# Mutating a nanobody against a bacterial NUDIX hydrolase

The target, a bacterial NUDIX hydrolase: MYIAAYLVLIKDGKILLSKRKDTGYQDGNFSLVSGHFDGAETAKQCIIREAKEEANIKLTLDATNEVHVLHQLCPDKEYMGVFLKTDYWSGTIENLKPDKCDELTWFDLDNLPSNMVPEISSALENIKNGIFYSEFGW

The starting nanobody, with both chains numbered sequentially as shown: QVQLVETGGGLVQAGGSLRLSCATSGFTSNILFSGWYRQAPGKERELVASIFYNGRTNYADSVKGRFTISRDNAKNTISLEMNSLKPDDTAVYYCNIEPLTDGGADNWGQGTQVTVSS

In silico complex, binder last:
């Protein structure tokens, strides 16, 4: 079983999406800045670390909050995904992992790309509707 | 107030090694990561190595395989082991830290000069 953290970063009605590249899963489709827990860290610590490492985004513990939990079943893996939204962030966004990410791009929340990673699209819809917990792939 | 003191620089021949050390004090909580930066004359300061609170490290492409960052939390020190040095590594080297909370260090130490001769 794996645990991952996902960044819901919204600015001026737009959300930051990350296009997967050469990962072996859903490549060519948009997901979020995210990563697996390294162990001995909280969801807030994980997403703060991943945001800095992948995108040069500075988050803080006091401005970053859990908004959704996704329990996902894949053919060969089971995931718990924690989605975190931030009230404040800084930094100049930069694609720091170009081997695994094709682009970091802002999209209108009301006009997301058609090629979303399906579970991420589902989670974002549930977040919009105020649903804290959802299941995908069961 | 965070205090940062870099030591260990000097003049070294190409292919040589140096070990830099950074004493940190006045920083008392939740560190996101620690980094070594360098600034050559006329250039901007750049991050060359970093280590996160959980031990994950990252390196600039120009130093991968040659530099190693480490942190000793008990001694409040950050180290940079520099091997196979090149003239292009010549710079003033600085350390710094970023917190998980707002209000981290906003000042730099004096740095330590590294000069690599051909």
């Amino acid at each position: 079983m794996y645990i991952a953290a996902y960044l819901v970063l919204i600015k001026d009605g737009k959300i930051l999406l990350s296009k997967r590249k050469d990962t072996g899963y859903q490549d060519g489709n948009f997901s979020l800045v995210s990563g697996h827990f390294d162990g001995a860290e909280t969801a807030k610590q994980c997403i703060i670390r991943e945001a800095k490492e992948e995108a040069n985004i500075k988050l803080t513990l006091d401005a970053t909050n859990e908004v959704h939990v996704l329990h996902q079943l894949c053919p060969d893996k089971e995931y718990m995904g924690v989605f975190l939204k931030t009230d404040y962030w800084s930094g100049t966004i930069e694609n720091l992992k170009p081997d695994k990410c094709d682009e970091l791009t802002w999209f209108d929340l009301d006009n997301l790309p058609s090629n979303m990673v399906p579970e991420i699209s589902s989670a974002l819809e549930n977040i919009k509707n105020g649903i804290f917990y959802s299941e995908f792939g069961w | 107030q965070v205090q940062l003191v870099e030591t260990g620089g000097g003049l070294v021949q190409a292919g040589g090694s140096l070990r830099l050390s950074c004493a940190t004090s006045g920083f008392t909580s939740n560190i996101l990561f620690s980094g070594w930066y360098r600034q050559a004359p006329g250039k901007e300061r750049e991050l060359v190595a970093s280590i996160f609170y959980n031990g994950r490290t990252n390196y600039a492409d120009s130093v991968k395989g040659r530099f190693t960052i480490s942190r000793d939390n008990a001694k409040n020190t950050i180290s940079l082991e520099m091997n196979s040095l090149k003239p292009d590594d010549t710079a003033v080297y600085y350390c710094n830290i970023e917190p998980l909370t707002d209000g981290g260090a906003d000042n730099w130490g004096q740095g330590t000069q590294v000069t690599v001769s051909s």

None of these binders was made or tested, so every structure and outcome is a prediction.

Step 1. Against the starting design, Tyr53Arg + Asp102Thr likely lost on binding. The binder's Tyr53, in CDR2, had hydrogen-bonded to the target's Glu41 and Gln45 backbone and rested against Gln45 and Arg49, while Asp102, in CDR3, only grazed target Thr60. The variant had no reliable bound structure. An arginine might suit Glu41, but it would also bring positive charge close to Arg49.

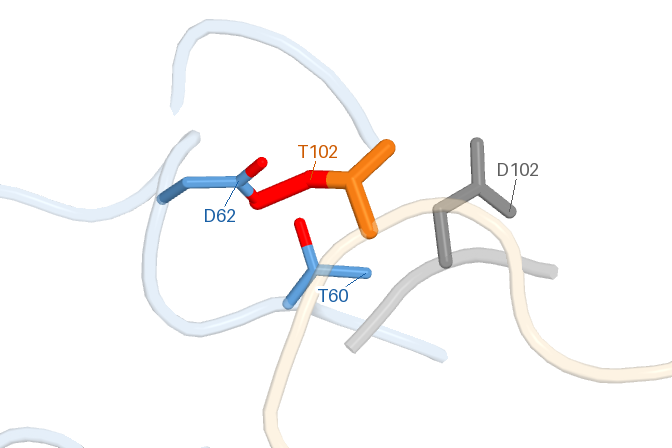
Asp102Thr near target Thr60 and Asp62, with the old side chain in gray, the new one in orange and target residues in blue. Throughout, dashed lines are the polar contacts of just the one model drawn; the text counts only contacts that most of the models share.

Step 2. Our calculations indicated that Asn30Tyr + Leu32Lys + Asn58Arg strongly disfavored complex formation. In CDR1, Asn30 had no consistent contact, but Leu32 had leaned on target Ile48 and Arg49. The binder's Asn58, in CDR2, had hydrogen-bonded to target Glu53 and Lys97. No dependable pose emerged, perhaps because the new positive charges would face Arg49 and Lys97.

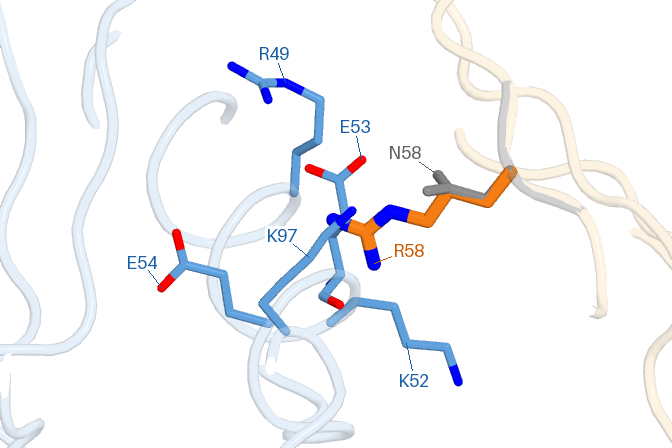
Asn58Arg, overlaid on the earlier pose, with target Arg49, Lys52, Glu53, Glu54 and Lys97.

Step 3. In the Asn54Met + Asn58Lys + Thr101Leu variant, the predicted interaction was greatly weakened. The binder's Asn54, in CDR2, had hydrogen-bonded to target Asp38, a bond methionine cannot replace. Lysine at 58 could donate a hydrogen bond to target Glu53 but could not accept one from Lys97. Thr101, in CDR3, had only brushed the target. With no trustworthy pose, these remain chemical inferences.

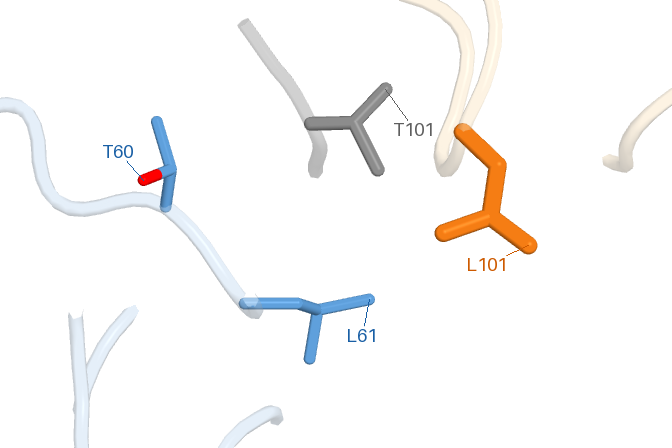
Thr101Leu, overlaid on the earlier pose, beside target Thr60 and Leu61.

Step 4. Think of Tyr53Phe + Arg56Gln as a major downgrade to predicted binding. The binder's Arg56, in CDR2, had formed salt bridges with target Asp38, Glu50 and Glu53, an acidic cluster that presumably offset the nearby Arg49. Glutamine removed that charge, and phenylalanine removed the hydroxyl available to bond with target Glu41. The variant could not be placed with confidence, and either loss may have contributed.

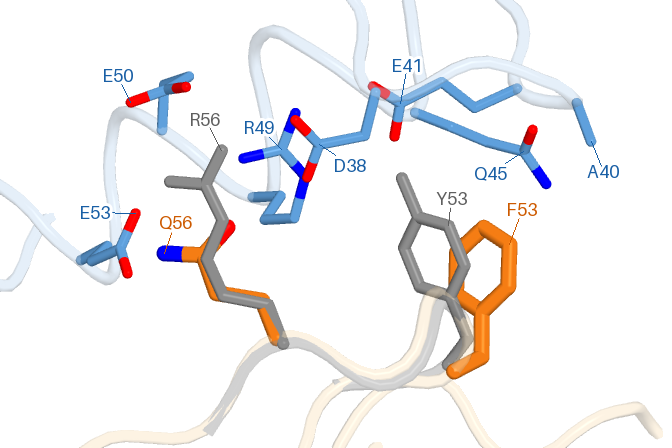
Tyr53Phe + Arg56Gln, overlaid on the earlier pose, with target Asp38, Glu41, Gln45, Arg49, Glu50 and Glu53.

Step 5. Predicted affinity for the Leu32Gln + Asn58Glu variant went down, and its position on the target was uncertain. Glutamine put a polar group where the binder's Leu32 had met target Ile48 and Arg49. Glutamate at 58 might attract target Lys97, but it would also confront Glu53. Asparagine's neutral amide can serve both of those oppositely charged partners.

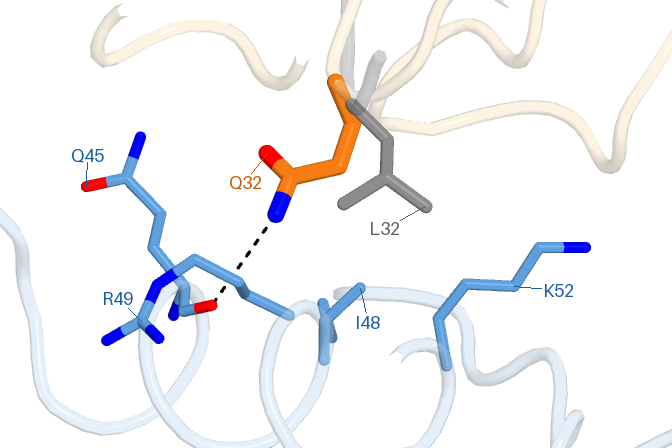
Leu32Gln beside target Gln45, Ile48, Arg49 and Lys52.

Step 6. The Asn54Lys + Pro99His variant, set against the starting design, was a much weaker binder in the models. Lysine looked like a reasonable partner for target Asp38, but it is longer than the asparagine that had bonded there. The binder's Pro99, in CDR3, had made a backbone hydrogen bond to target Lys58, and histidine may have altered the loop's shape. No convincing pose was available to check either idea.

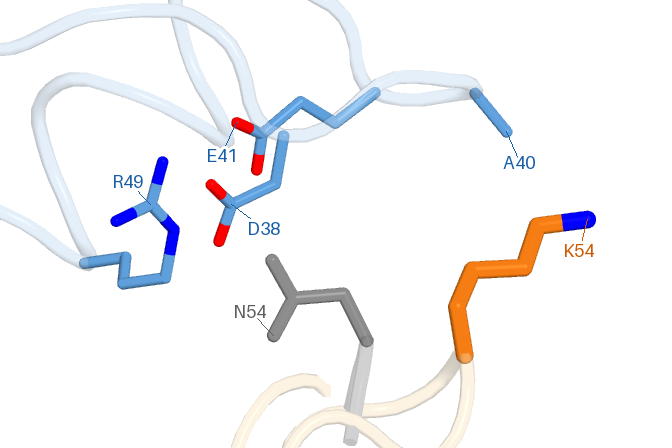
Asn54Lys near target Asp38, Ala40, Glu41 and Arg49.

Step 7. Against the starting design, Phe52Leu + Tyr53Phe + Arg56Tyr likely lost on binding. The binder's Phe52, in CDR2, had lain across Arg49, Lys52 and Glu53 on a target helix, where a flat ring can cover the hydrocarbon stems of long charged side chains. Leucine offered less surface, while the other mutations removed a hydroxyl and the charge facing the acidic cluster. The complex could not be modelled reliably.

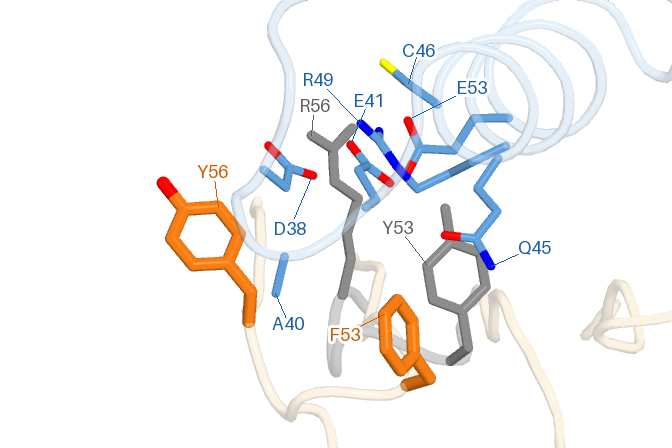
Tyr53Phe + Arg56Tyr with target Asp38, Glu41, Gln45, Arg49 and Glu53.

Step 8. Our calculations indicated that Tyr53His + Asn54Arg + Asn58Trp heavily disfavored complex formation. Each original residue had hydrogen-bonded to the target: Tyr53 to Glu41 and Gln45, Asn54 to Asp38, and Asn58 to Glu53 and Lys97. The replacements can all form hydrogen bonds too, but with different reach and direction, which may be why no clear binding mode appeared.

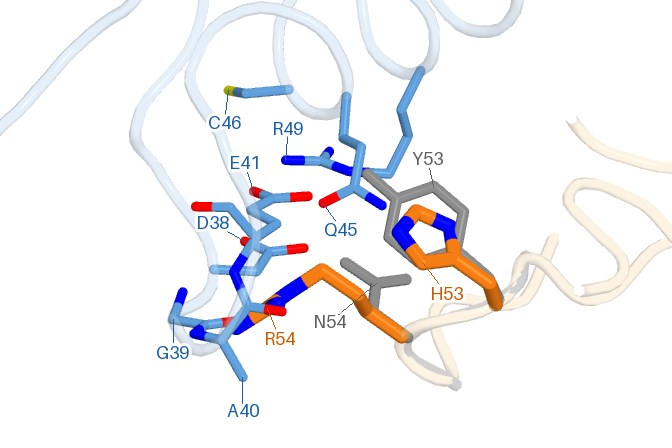
Tyr53His + Asn54Arg, overlaid on the earlier pose, with target Asp38, Glu41, Gln45 and Arg49.

Step 9. In the Phe52Arg + Asn58Tyr variant, the modelled interaction was weakened, and the pose was again uncertain. Arginine put positive charge where the binder's ring had lain against target Arg49 and Lys52. Tyrosine was probably too bulky to reproduce Asn58's bonds to target Glu53 and Lys97. The starting design remained the current lead.

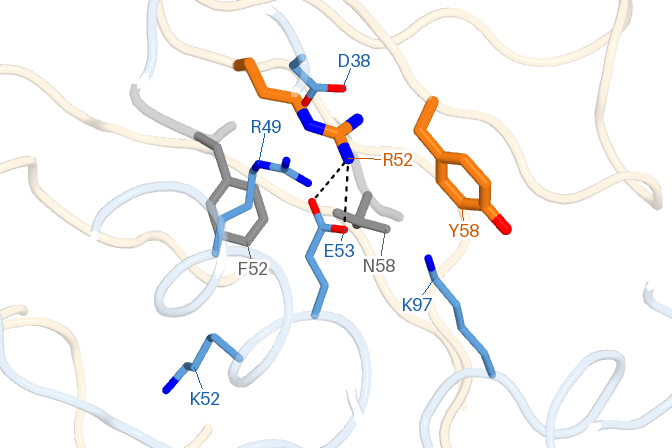
Phe52Arg + Asn58Tyr with target Asp38, Arg49, Lys52, Glu53 and Lys97.

Step 10. Think of Thr28Ile + Leu100Phe as an upgrade to predicted binding. In CDR3, phenylalanine kept leucine's contacts with target Ile48 and Leu61, along with the backbone-to-backbone hydrogen bond to Leu61, and also reached Gln45. The binder's Tyr53 lost its bond to the Gln45 backbone. Position 28, in CDR1, made no lasting contact before or after, so fuller coverage of the hydrophobic patch is the likelier explanation, though it was not isolated. Both mutations entered the current lead.

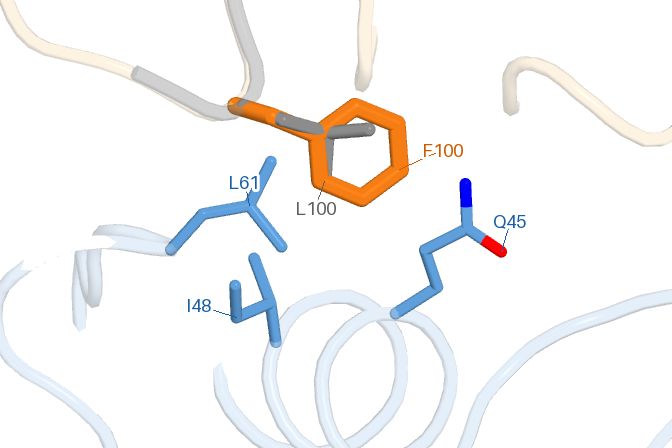
Leu100Phe against target Gln45, Ile48 and Leu61.

Step 11. Predicted affinity for the Leu32Ala + Tyr53Ser + Asp102Asn variant stayed about the same. Alanine only skimmed target Ile48, serine gave up tyrosine's contacts with target Glu41 and Arg49, and Asn102 remained peripheral. The binder's Arg56 also lost its salt bridge to target Glu50, while its Glu98 gained contact with target Lys58. The contacts do not explain the tie, but Tyr53 was apparently not essential here. The current lead was unchanged.

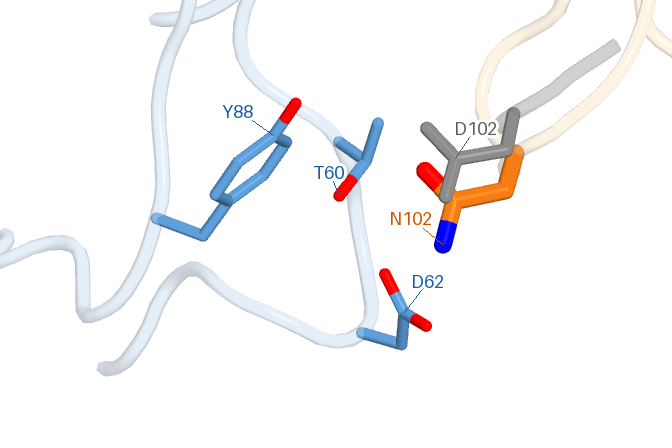
Asp102Asn near target Thr60, Asp62 and Tyr88.

Step 12. The Leu32Ala + Pro99Leu + Gly103Ala variant, set against the current lead, was predicted to be a stronger binder. Ala32 again traded contact with target Ile48 and Arg49 for a light touch on Ile48. In CDR3, Pro99 had by now no steady contact, and Leu99 and Ala103 only grazed target Lys58, though the binder's Glu98 settled against it. Replacing proline and glycine may have helped the loop adopt a suitable shape, but the contacts say little. All three mutations were carried forward.

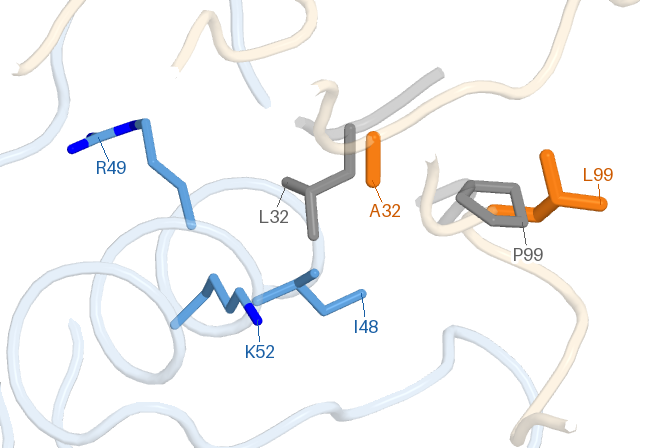
Leu32Ala + Pro99Leu, with target Ile48, Arg49 and Lys52.

Step 13. Against the current lead, Glu98Asp + Thr101Asp likely won on binding. The binder's Asp98 kept glutamate's salt bridge to target Lys52 and its contact with Lys52 and Lys58. Asp101, like threonine, just brushed target Thr60. The unchanged contacts leave the gain unexplained, although a shorter acid has less flexibility to lose on binding, and extra negative charge may suit the nearby lysines. This variant became the current lead.

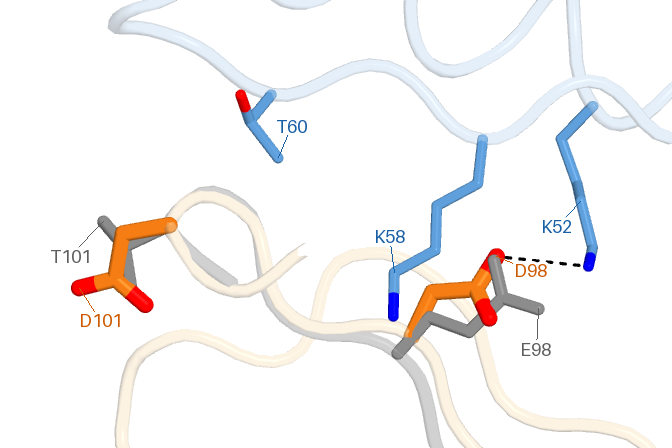
Glu98Asp + Thr101Asp with target Lys52, Lys58 and Thr60.

Step 14. Our calculations indicated that Phe52Val + Asn54Trp + Leu99Met disfavored complex formation, and the binder shifted on the target. Valine kept only target Arg49 from the ring's footprint. Tryptophan gave up target Asp38, instead bonding to Glu41 and lying against Gln45 and Ile48, while the binder's Tyr53 lost Glu41 and Gln45. Met99 made a backbone hydrogen bond to target Lys58, and the binder's framework picked up target Leu96 and Pro98. These new contacts apparently did not repay the disruption of CDR2.

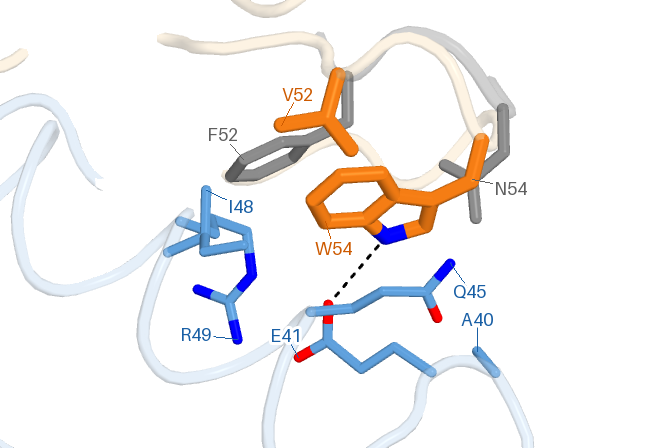
Phe52Val + Asn54Trp, with the old binder overlaid on the new pose, near target Ala40, Glu41, Gln45, Ile48 and Arg49.

Step 15. In the Asp98Arg + Leu99Phe + Phe100Leu variant, the predicted interaction was sharply weakened, leaving no credible pose. The binder's Asp98 had sat against target Lys52 and Lys58, so arginine would turn attraction into repulsion. That is the most obvious suspect, although the ring at 100 was also removed and a new one was added at the lightly engaged position 99.

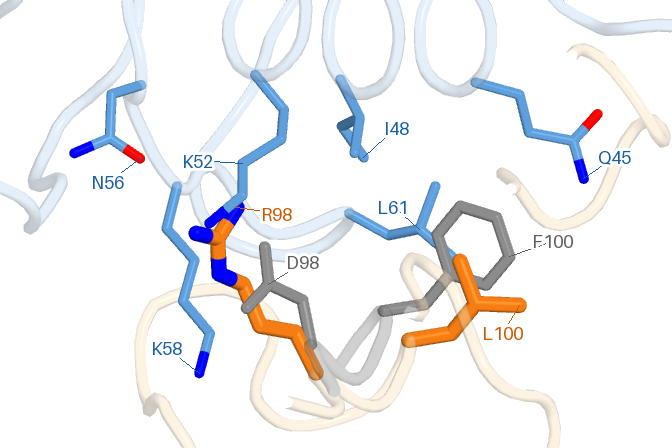
Asp98Arg + Phe100Leu, overlaid on the earlier pose, with target Gln45, Ile48, Lys52, Lys58 and Leu61.

Step 16. Think of Asp98Glu + Phe100Leu as a downgrade to predicted binding. Both mutations restored starting residues. Glutamate kept the salt bridge to target Lys52, and leucine held on to target Ile48 and Leu61 but no longer reached Gln45. The binder's Tyr53 regained its bond to the Gln45 backbone, which was not enough to compensate. This agreed with steps 10 and 13, without separating the value of Asp98 from that of Phe100.

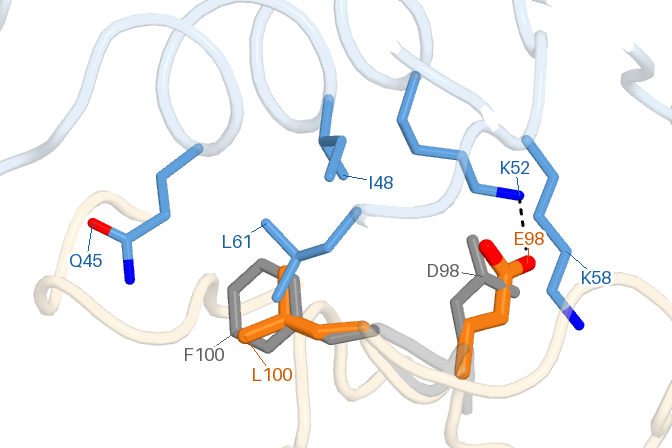
Asp98Glu + Phe100Leu with target Gln45, Ile48, Lys52, Lys58 and Leu61.

Step 17. Predicted affinity for the Ala32Phe + Ala103Val + Gly104Asp variant went down steeply. Phe32 pressed against target Ile48 and Lys52. Val103 left target Tyr88, where alanine had rested, for Lys58, Leu59, Thr60 and Ser90, making a backbone hydrogen bond to Ser90, which Asp104 also grazed. The binder's Asp98 gained a salt bridge to target Lys58, but Asp102 lost its backbone bond to that lysine. These largely added contacts do not account for the drop, though crowding or loop strain might.

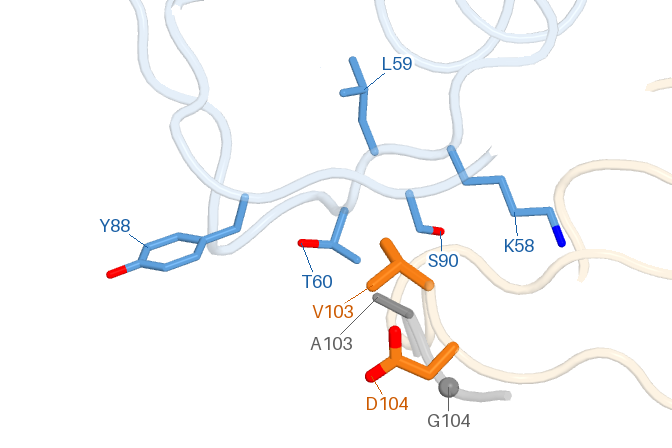
Ala103Val + Gly104Asp with target Lys58, Leu59, Thr60, Tyr88 and Ser90.

Step 18. The Phe33Trp + Arg56Gln + Leu99Gln variant, set against the current lead, was expected to be a far weaker binder and had no well-defined pose. The binder's Phe33, in CDR1, had rested on target Lys52, where tryptophan would need more room, while Leu99 had made only glancing contact. As in step 4, glutamine removed the charge facing target Asp38, Glu50 and Glu53, a plausible common cause.

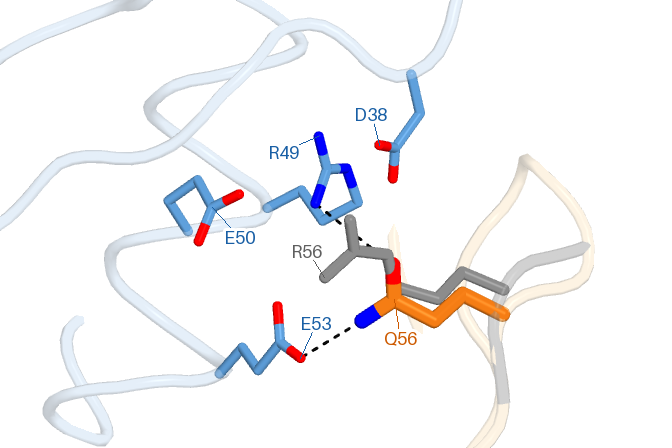
Arg56Gln with target Asp38, Arg49, Glu50 and Glu53.

The best design overall came from step 13 and carried Thr28Ile + Leu32Ala + Glu98Asp + Pro99Leu + Leu100Phe + Thr101Asp + Gly103Ala. It was predicted to bind far better than the start, with moderate confidence in the modelled interface.

Its sequence: QVQLVETGGGLVQAGGSLRLSCATSGFISNIAFSGWYRQAPGKERELVASIFYNGRTNYADSVKGRFTISRDNAKNTISLEMNSLKPDDTAVYYCNIDLFDDAGADNWGQGTQVTVSS

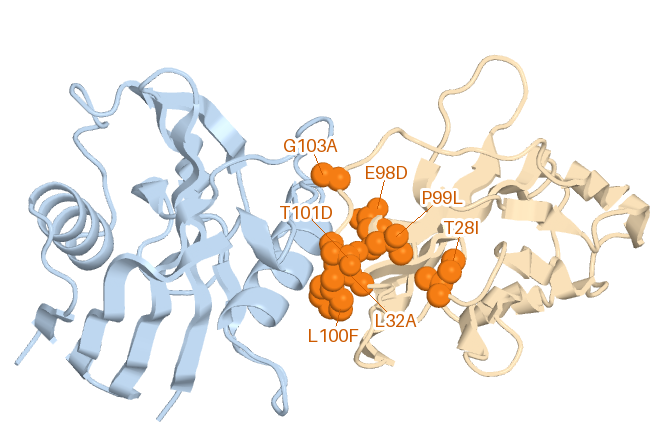
The final complex, with the target in pale blue, the binder in pale orange and the side chains that differ from the start as orange spheres.

So what does this target want? In CDR2, the predictions favor Arg56 facing the target's Asp38, Glu50 and Glu53, flanked by small neutral amides: Asn54 for Asp38, and Asn58 between Glu53 and Lys97. They favor aromatic rings along the target helix, with the binder's Phe52 across Arg49, Lys52 and Glu53 and its Phe33 on Lys52. The binder's Tyr53 adds a bond to target Glu41, though one variant tied without it.

In CDR3, the predictions favor a short acid at 98 beside target Lys52 and Lys58, and phenylalanine at 100 over target Gln45, Ile48 and Leu61, with its backbone bonded to Leu61. The final loop also bonded to target Lys58 through the Asp102 backbone and set Ala103 against target Tyr88.

The predictions argue against removing the charge at binder position 56, putting charge or bulk at 54 or 58, placing positive residues at 32, 52 or 98, and enlarging 32, 103 and 104 together. Every step changed several residues at once, so each single-position preference is an inference.